Client: My target is a DUF835 domain-containing protein from Archaea, and the site is a surface where a helix lies beside strands and loops.

The target sequence is: MSSLLIITPVEKLQKKINKIVSSMQNCTGIYVSLNKTQKSIEETLKKNKIKTEKIFFIDCVTSEKQKEEVLHISPRDLEKLSYAISSFIKEIKGEKFLIIDALSTLLIYNDENKVAAFVKEIADYASENNARVIAFSPSTKGEELLNKIFNFFDKVEKEEDEIKTRKKQDLIY

The starting 64-residue minibinder is: NLEYLKEALKDIKEFIEGSKKEIKRLRRKGEKPETINKVVGALRQHKYLARRVAKLIKYEEEEQ

This is the structural model for those sequences.
Amino acid sequence: MSSLLIITPVEKLQKKINKIVSSMQNCTGIYVSLNKTQKSIEETLKKNKIKTEKIFFIDCVTSEKQKEEVLHISPRDLEKLSYAISSFIKEIKGEKFLIIDALSTLLIYNDENKVAAFVKEIADYASENNARVIAFSPSTKGEELLNKIFNFFDKVEKEEDEIKTRKKQDLIY
Amino acid sequence: NLEYLKEALKDIKEFIEGSKKEIKRLRRKGEKPETINKVVGALRQHKYLARRVAKLIKYEEEEQ
Repeated sequence: MSSLLIITPVEKLQKKINKIVSSMQNCTGIYVSLNKTQKSIEETLKKNKIKTEKIFFIDCVTSEKQKEEVLHISPRDLEKLSYAISSFIKEIKGEKFLIIDALSTLLIYNDENKVAAFVKEIADYASENNARVIAFSPSTKGEELLNKIFNFFDKVEKEEDEIKTRKKQDLIY
Repeated sequence: NLEYLKEALKDIKEFIEGSKKEIKRLRRKGEKPETINKVVGALRQHKYLARRVAKLIKYEEEEQ
């Protein structure tokens, strides 16, 4: 299995990311951060005793002023983002992983069809090059995008908040 | 794994040197800024990658 889409309530998202990243600490990886700066993600991972030395970050939040240790790519520039991801996958041999945190954030900056094409391109390339893709999306956003991209992933895991959603009992039937 | 990283660093450095030469060639020919900027962008990304791979090599060597 080379690609996984995880759909989870927004309040559980970081905890799920931490668990997944922790399980892959022995592999080299890329973390595409669309919601938090690289510094913020590094601090969160360190607080959870997750080593970050093998993680290459792409910071899609910090607006500019590149520090040498930070690769910043605008979330509007899917071509540049795809190139950076593909270059990592191409140049780093052996087993590696890619985290996309989170897909729905790309919809703020790009139309849905462009994001779907980006996801397909990355998933196909990773499948051909011994890379695992784990993409995250909050369960309450990007439903139309998720419907377009489900088939690009080998597995889709959806976790819904089933705690005390009384009105949803009327909708499930 | 360390041998793979050292080989990757060599390949990335070769790409960087080739890209510097290509940028100079394109500028001498008066190539469009858009085309040159794509090569400059790729160069910057590979410079970042080289620095990160070099750090990872050092980290792996210290773990022995």

Consultant: Every structure and binding effect here is a computed estimate, presumably reasonable but never measured. The binder meets the site mainly through its second helix, with positions 4, 11 and 12 contributing from its first.

Client: Explain what Y to E at position 4 and H to Y at position 46 do to binding. Binder Y4 rests against target K93, and H46 against target Y83.

Consultant: They are predicted to enhance it, and this mutant becomes the running best. E4 still touches target K93, while Y46 spans target Y83, S87 and E91, hydrogen-bonding to the last. Tyrosine's longer reach may help, though neither substitution is tested alone.

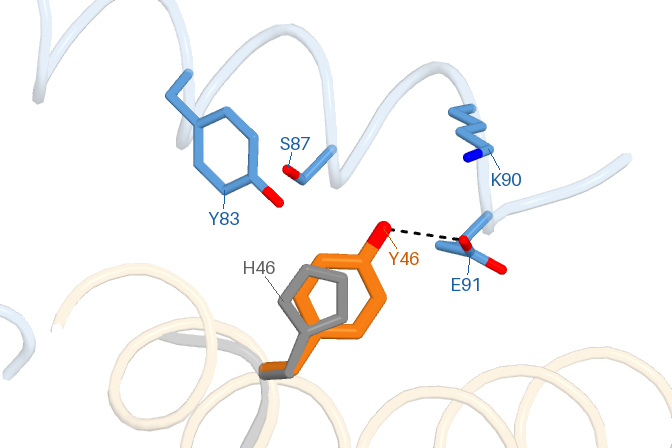
H to Y at position 46, with the old side chain gray, the new one orange, and target Y83, S87 and E91 blue. Dashes in these pictures mark polar contacts in a single prediction; the text follows the consensus of the predictions, so the two can differ.

Client: Binder Y59 lies against target E53, and E60 salt-bridges target K54. Do Y to Q at position 59 and E to L at position 60 weaken or strengthen association?

Consultant: They weaken it greatly in the prediction. Both new residues only graze those partners, so losing the ring contact and the charge pair probably matters.

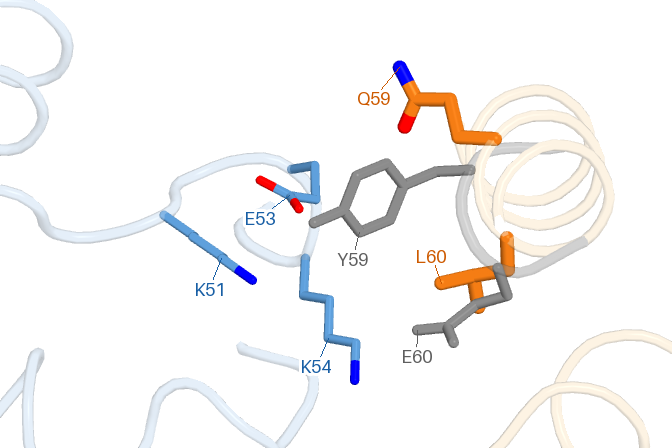
Y to Q at position 59 and E to L at position 60, near target E53 and K54.

Client: What affinity change is expected from A to D at position 42, which touches target Y83, with Y to Q at position 59 and E to Y at position 60?

Consultant: A predicted decrease. D42 and Q59 keep their partners, and Y60 hydrogen-bonds to target K54, perhaps a poor replacement for the salt bridge.

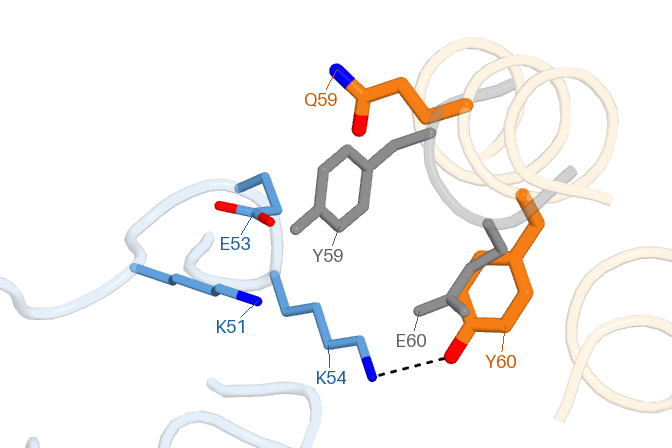
Y to Q at position 59 and E to Y at position 60, near target E53 and K54.

Client: Binder Y48 touches target V70 and L71 and hydrogen-bonds to the backbone of target F57. What does Y to F at position 48 do?

Consultant: It leaves predicted binding about unchanged, and Y48 stays. Phenylalanine keeps the packing without the hydrogen bond, suggesting the ring matters more than the hydroxyl.

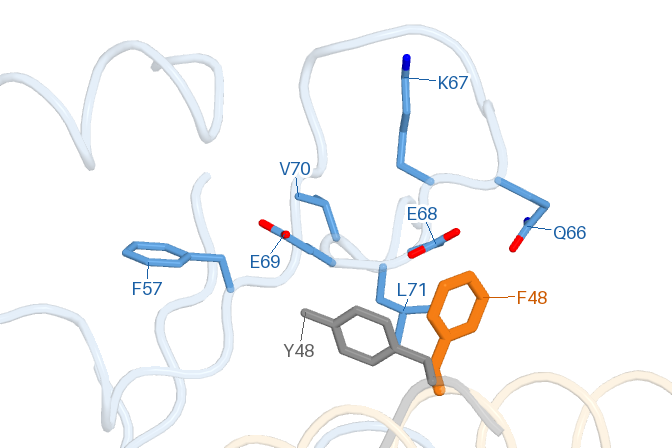
Y to F at position 48, near target F57, V70 and L71.

Client: Do A to R at position 8 and R to I at position 52 weaken or strengthen association? A8 grazes target E91; R52 touches target F56 and hydrogen-bonds to target I55's backbone.

Consultant: They sharply weaken predicted association. The binder cannot be placed reliably, so no contacts explain why.

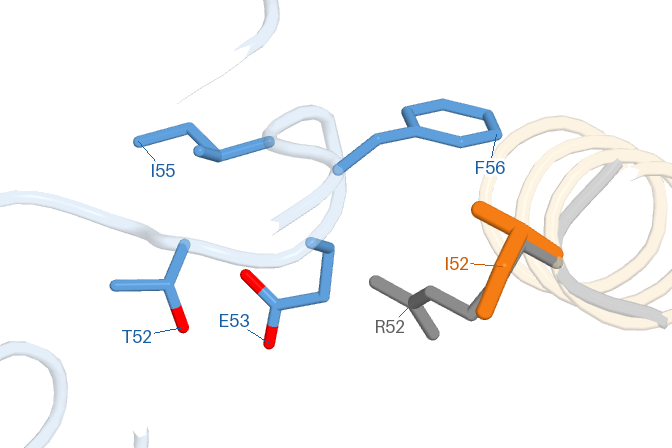
R to I at position 52, overlaid on the earlier pose, near target I55 and F56.

Client: What affinity change is expected from I to E at position 12, Q to R at position 45 and Y to A at position 59? I12 touches target E91, Q45 hydrogen-bonds to the backbone of target K80 and A84, and Y59 touches target E53.

Consultant: A large predicted decrease, with no dependable pose. Repulsion between binder E12 and target E91, or binder R45 and target K80, is plausible but speculative.

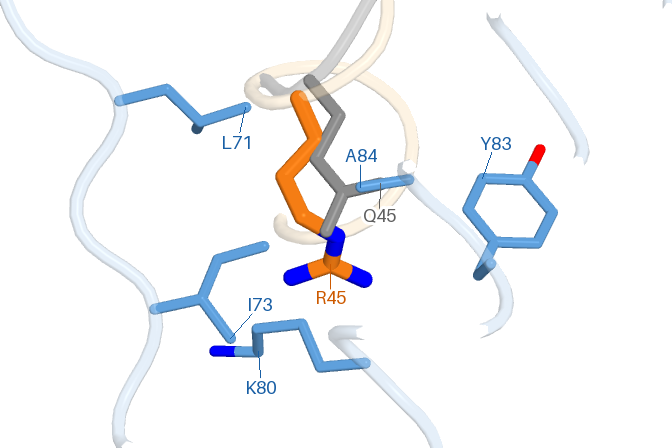
Q to R at position 45, overlaid on the earlier pose, near target K80 and A84.

Client: Explain the effect of E to R at position 4, D to W at position 11 and E to D at position 60. E4 touches target K93, D11 sits near like-charged target E91, and E60 pairs with target K54.

Consultant: They severely impair predicted binding. The binder's placement becomes uncertain, leaving the cause unresolved.

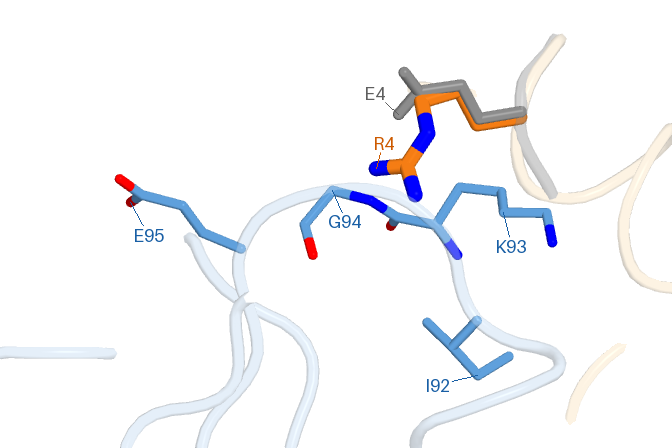
E to R at position 4, overlaid on the earlier pose, near target K93.

Client: Binder V53 rests on target F56, and K55 brushes target E69. Do V to I at position 53 and K to I at position 55 weaken or strengthen association?

Consultant: They are predicted to weaken it greatly. I53 still meets target F56, and I55 has no lasting contact. Such modest contact changes do not explain the drop.

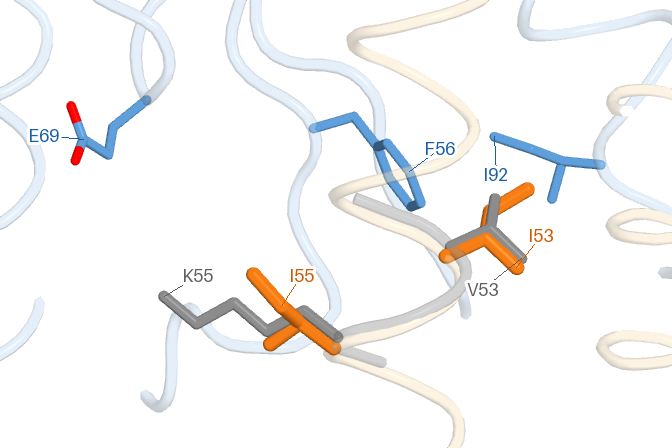
V to I at position 53 and K to I at position 55, near target F56 and E69.

Client: What affinity change is expected from Q to Y at position 45 and R to N at position 51? Both old residues hydrogen-bond to target backbone, the glutamine at K80 and A84, the arginine at E68.

Consultant: None to speak of is predicted, so the running best stands. Y45 lies against target L71 and Y83, while N51 loses steady contact. New packing may offset the lost bonds.

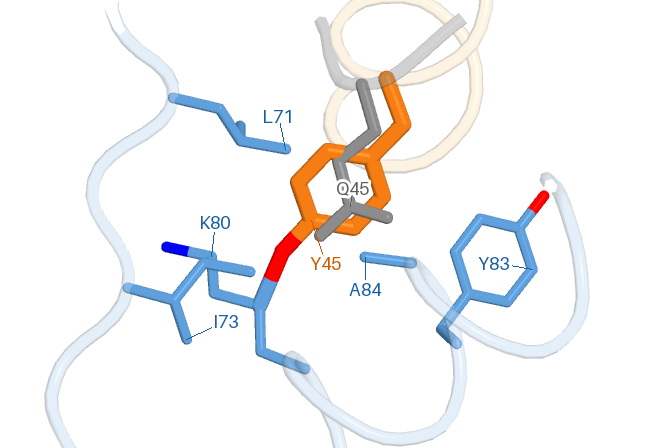
Q to Y at position 45, near target L71 and Y83.

Client: What do L to Y at position 49, V to L at position 53 and E to Y at position 63 do? L49 touches target F56 and E91, V53 touches target F56, and E63 has no regular partner.

Consultant: They enhance predicted binding, and all are carried forward. Y49 nestles among target F56, L71, S87 and F88 and hydrogen-bonds to target A84's backbone. L53 adds target I92, Y63 remains unengaged, and binder R52 gains a salt bridge with target E42. Fuller coverage of this largely hydrophobic patch probably helps.

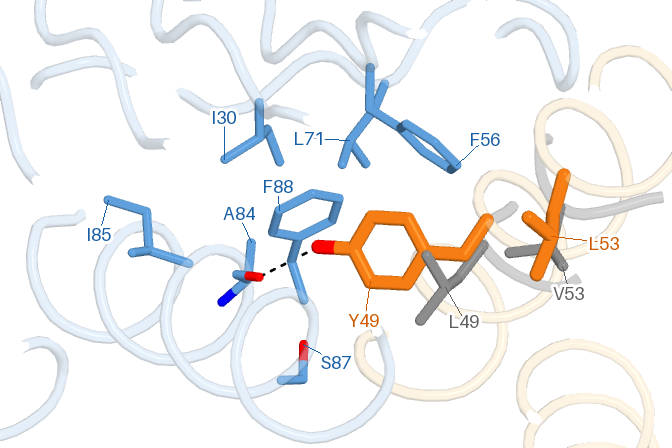
L to Y at position 49 and V to L at position 53, near target F56, A84 and F88.

Client: Binder Y48 now touches target F56, E69, V70 and L71, keeping its backbone bond. Does Y to W at position 48 weaken or strengthen association?

Consultant: It weakens modelled association. W48 bonds to target E69's backbone instead, and binder Q45 and Y49 lose some packing. The bulkier ring may displace its neighbors.

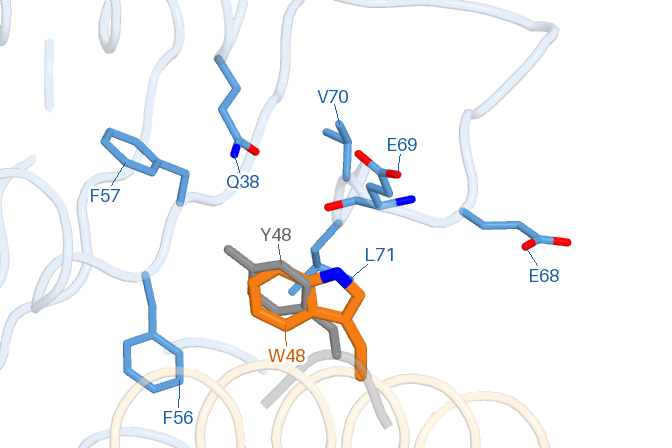
Y to W at position 48, near target F57, E69 and L71.

Client: What affinity change is expected from Y to L at position 49, undoing the tyrosine bonded to target A84?

Consultant: A predicted decrease. Leucine touches target F56, F88, E91 and I92 but cannot make that hydrogen bond. This isolates a benefit from Y49, probably its combination of ring and hydroxyl.

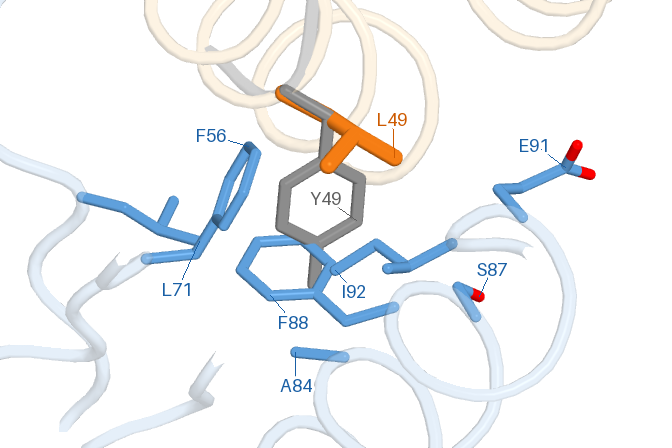
Y to L at position 49, near target F56, A84 and F88.

Client: Binder Q45 now lies against target L71, Y83 and A84. Explain what Q to I at position 45 does.

Consultant: It enhances computed binding and joins the running best. I45 keeps those partners and adds target K80, while binder Y49 trades target L71 for I30. A nonpolar side chain seems better suited to this carbon-rich surface than an amide.

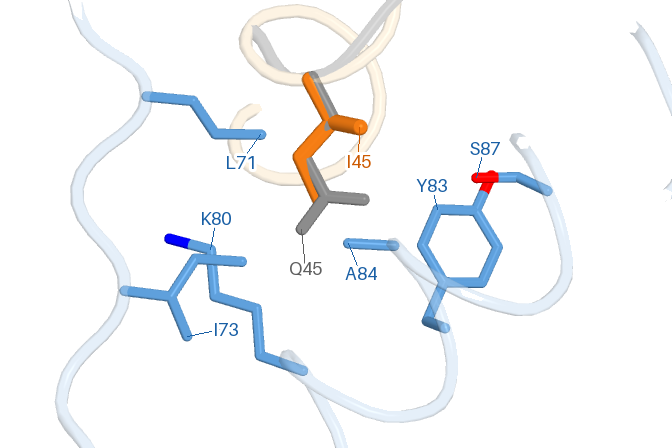
Q to I at position 45, near target L71, K80, Y83 and A84.

Client: Do Y to D at position 46 and R to V at position 52 weaken or strengthen association? Y46 bonds to target E91; R52 pairs with target E42 and bonds to the backbone of target T52 and I55.

Consultant: They greatly weaken it in the prediction. D46 only hydrogen-bonds to target Y83, and V52 only touches target F56. Both seem too short to maintain the earlier network.

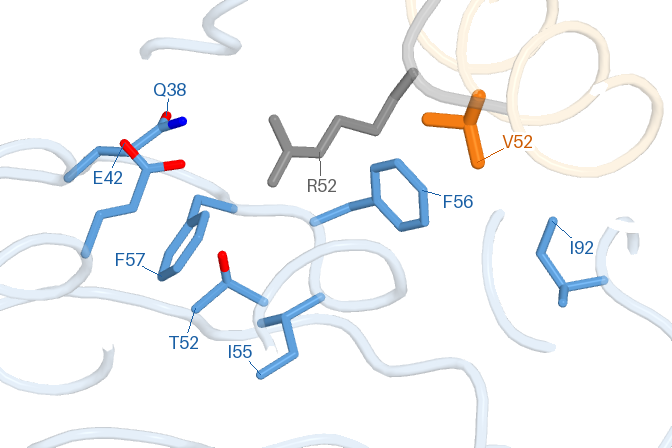
R to V at position 52, near target E42, I55 and F56.

Client: What affinity change is expected from Y to R at position 46, Y to F at position 48 and R to K at position 52? Their present partners include target E91, F57 and E42, respectively.

Consultant: A computed decrease. R46 salt-bridges target E91 but approaches positive target K90. F48 lacks the backbone bond, and K52 bonds to target E53's backbone while missing target E42. Since phenylalanine was tolerated earlier, the other substitutions are likelier causes.

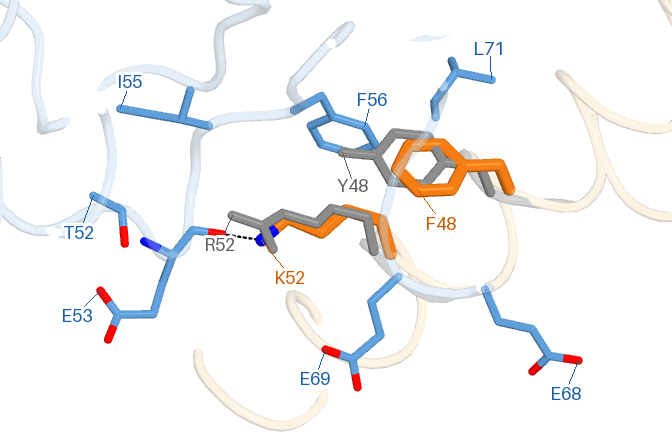
Y to F at position 48 and R to K at position 52, near target E53, F56 and L71.

Client: Binder I12 leans on target E91. What does I to G at position 12 do?

Consultant: It impairs predicted binding. Glycine loses that contact, and binder E4 leaves target K93. Removing the side chain may also loosen the first helix, since glycine is a poor helix former.

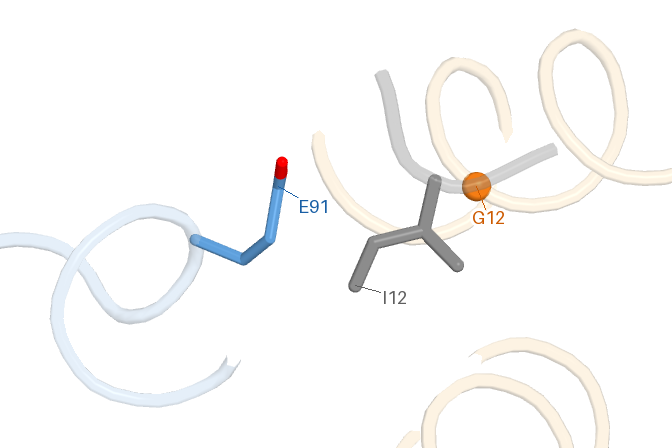
I to G at position 12, near target E91.

Client: Binder F15 skims target Y83, and L53 contacts target F56 and I92. Do F to Y at position 15 and L to K at position 53 weaken or strengthen association?

Consultant: They sharply weaken predicted association. Y15 hydrogen-bonds to target Y83, but K53 scarcely reaches leucine's partners. A charge probably suits that hydrophobic spot poorly.

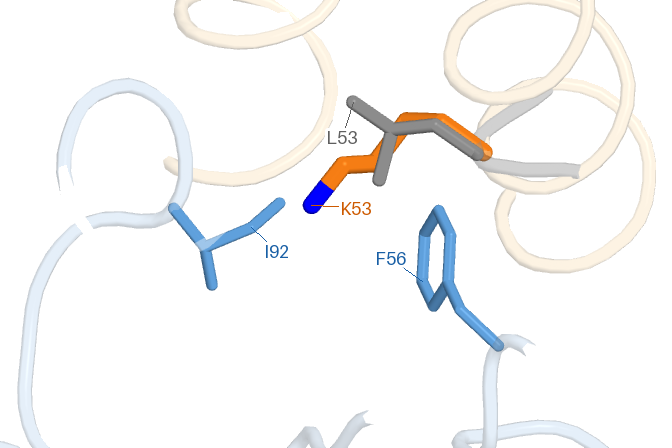
L to K at position 53, near target F56 and I92.

Client: Binder Y49 touches target I30, F56, S87 and F88 and bonds to target A84. What affinity change is expected from Y to I at position 49?

Consultant: A predicted decrease. Isoleucine retains only target S87 and F88. Like leucine, it lacks tyrosine's reach and hydroxyl, which likely explains the loss.

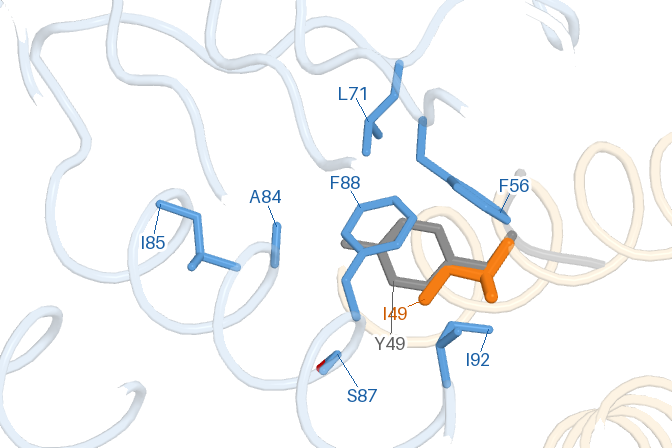
Y to I at position 49, near target F56, S87 and F88.

Client: Explain the effect of R to K at position 51 and R to Y at position 52. R51 bonds to target E68's backbone, and R52 to target E42 and nearby backbone.

Consultant: They impair modelled binding. K51 hardly meets target E68. Y52 bonds to target K54's backbone and touches target I55, F56 and F88, but the salt bridge is gone. Added packing apparently cannot replace the arginines' polar contacts.

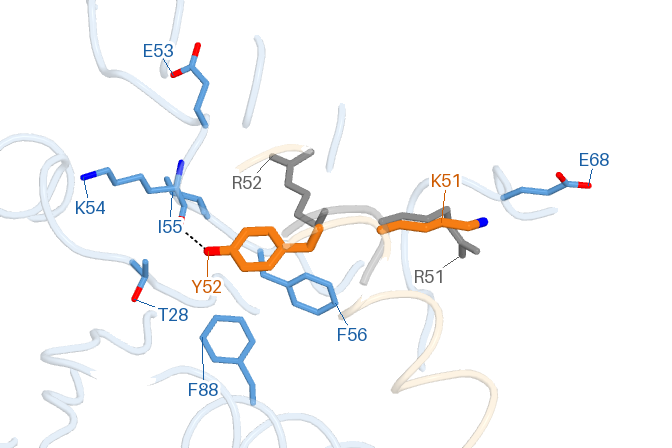
R to K at position 51 and R to Y at position 52, near target K54, F56 and E68.

Client: Which design is best overall?

Consultant: The running best is: NLEELKEALKDIKEFIEGSKKEIKRLRRKGEKPETINKVVGALRIYKYYARRLAKLIKYEEEYQ

It carries Y to E at position 4, Q to I at position 45, H to Y at position 46, L to Y at position 49, V to L at position 53 and E to Y at position 63. Its predicted binding is far better than the starting design's, with a confidently modelled interface.

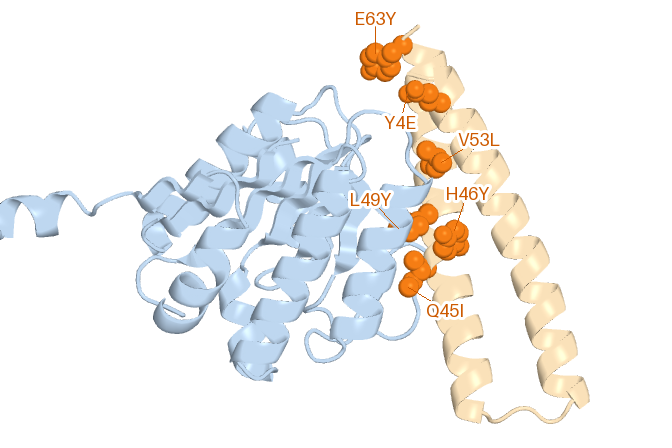
The final complex, with the target pale blue, the binder pale orange, and side chains differing from the start as orange spheres.

Client: What does this target want from a binder?

Consultant: The predictions favor a helix with a hydrophobic center covering target F56, L71, Y83 and F88. Single substitutions support nonpolar isoleucine at binder position 45, tyrosine at 49, tyrosine or phenylalanine at 48, and keeping I12 on the neighboring helix. Combined substitutions suggest, less certainly, tyrosine at 46, leucine at 53, arginine at 52 facing target E42, and Y59 and E60 beside target E53 and K54.

They disfavor tryptophan at 48, leucine or isoleucine at 49 and glycine at 12, and probably also charges at 46 or 53 and the loss of the salt bridges from 52 and 60.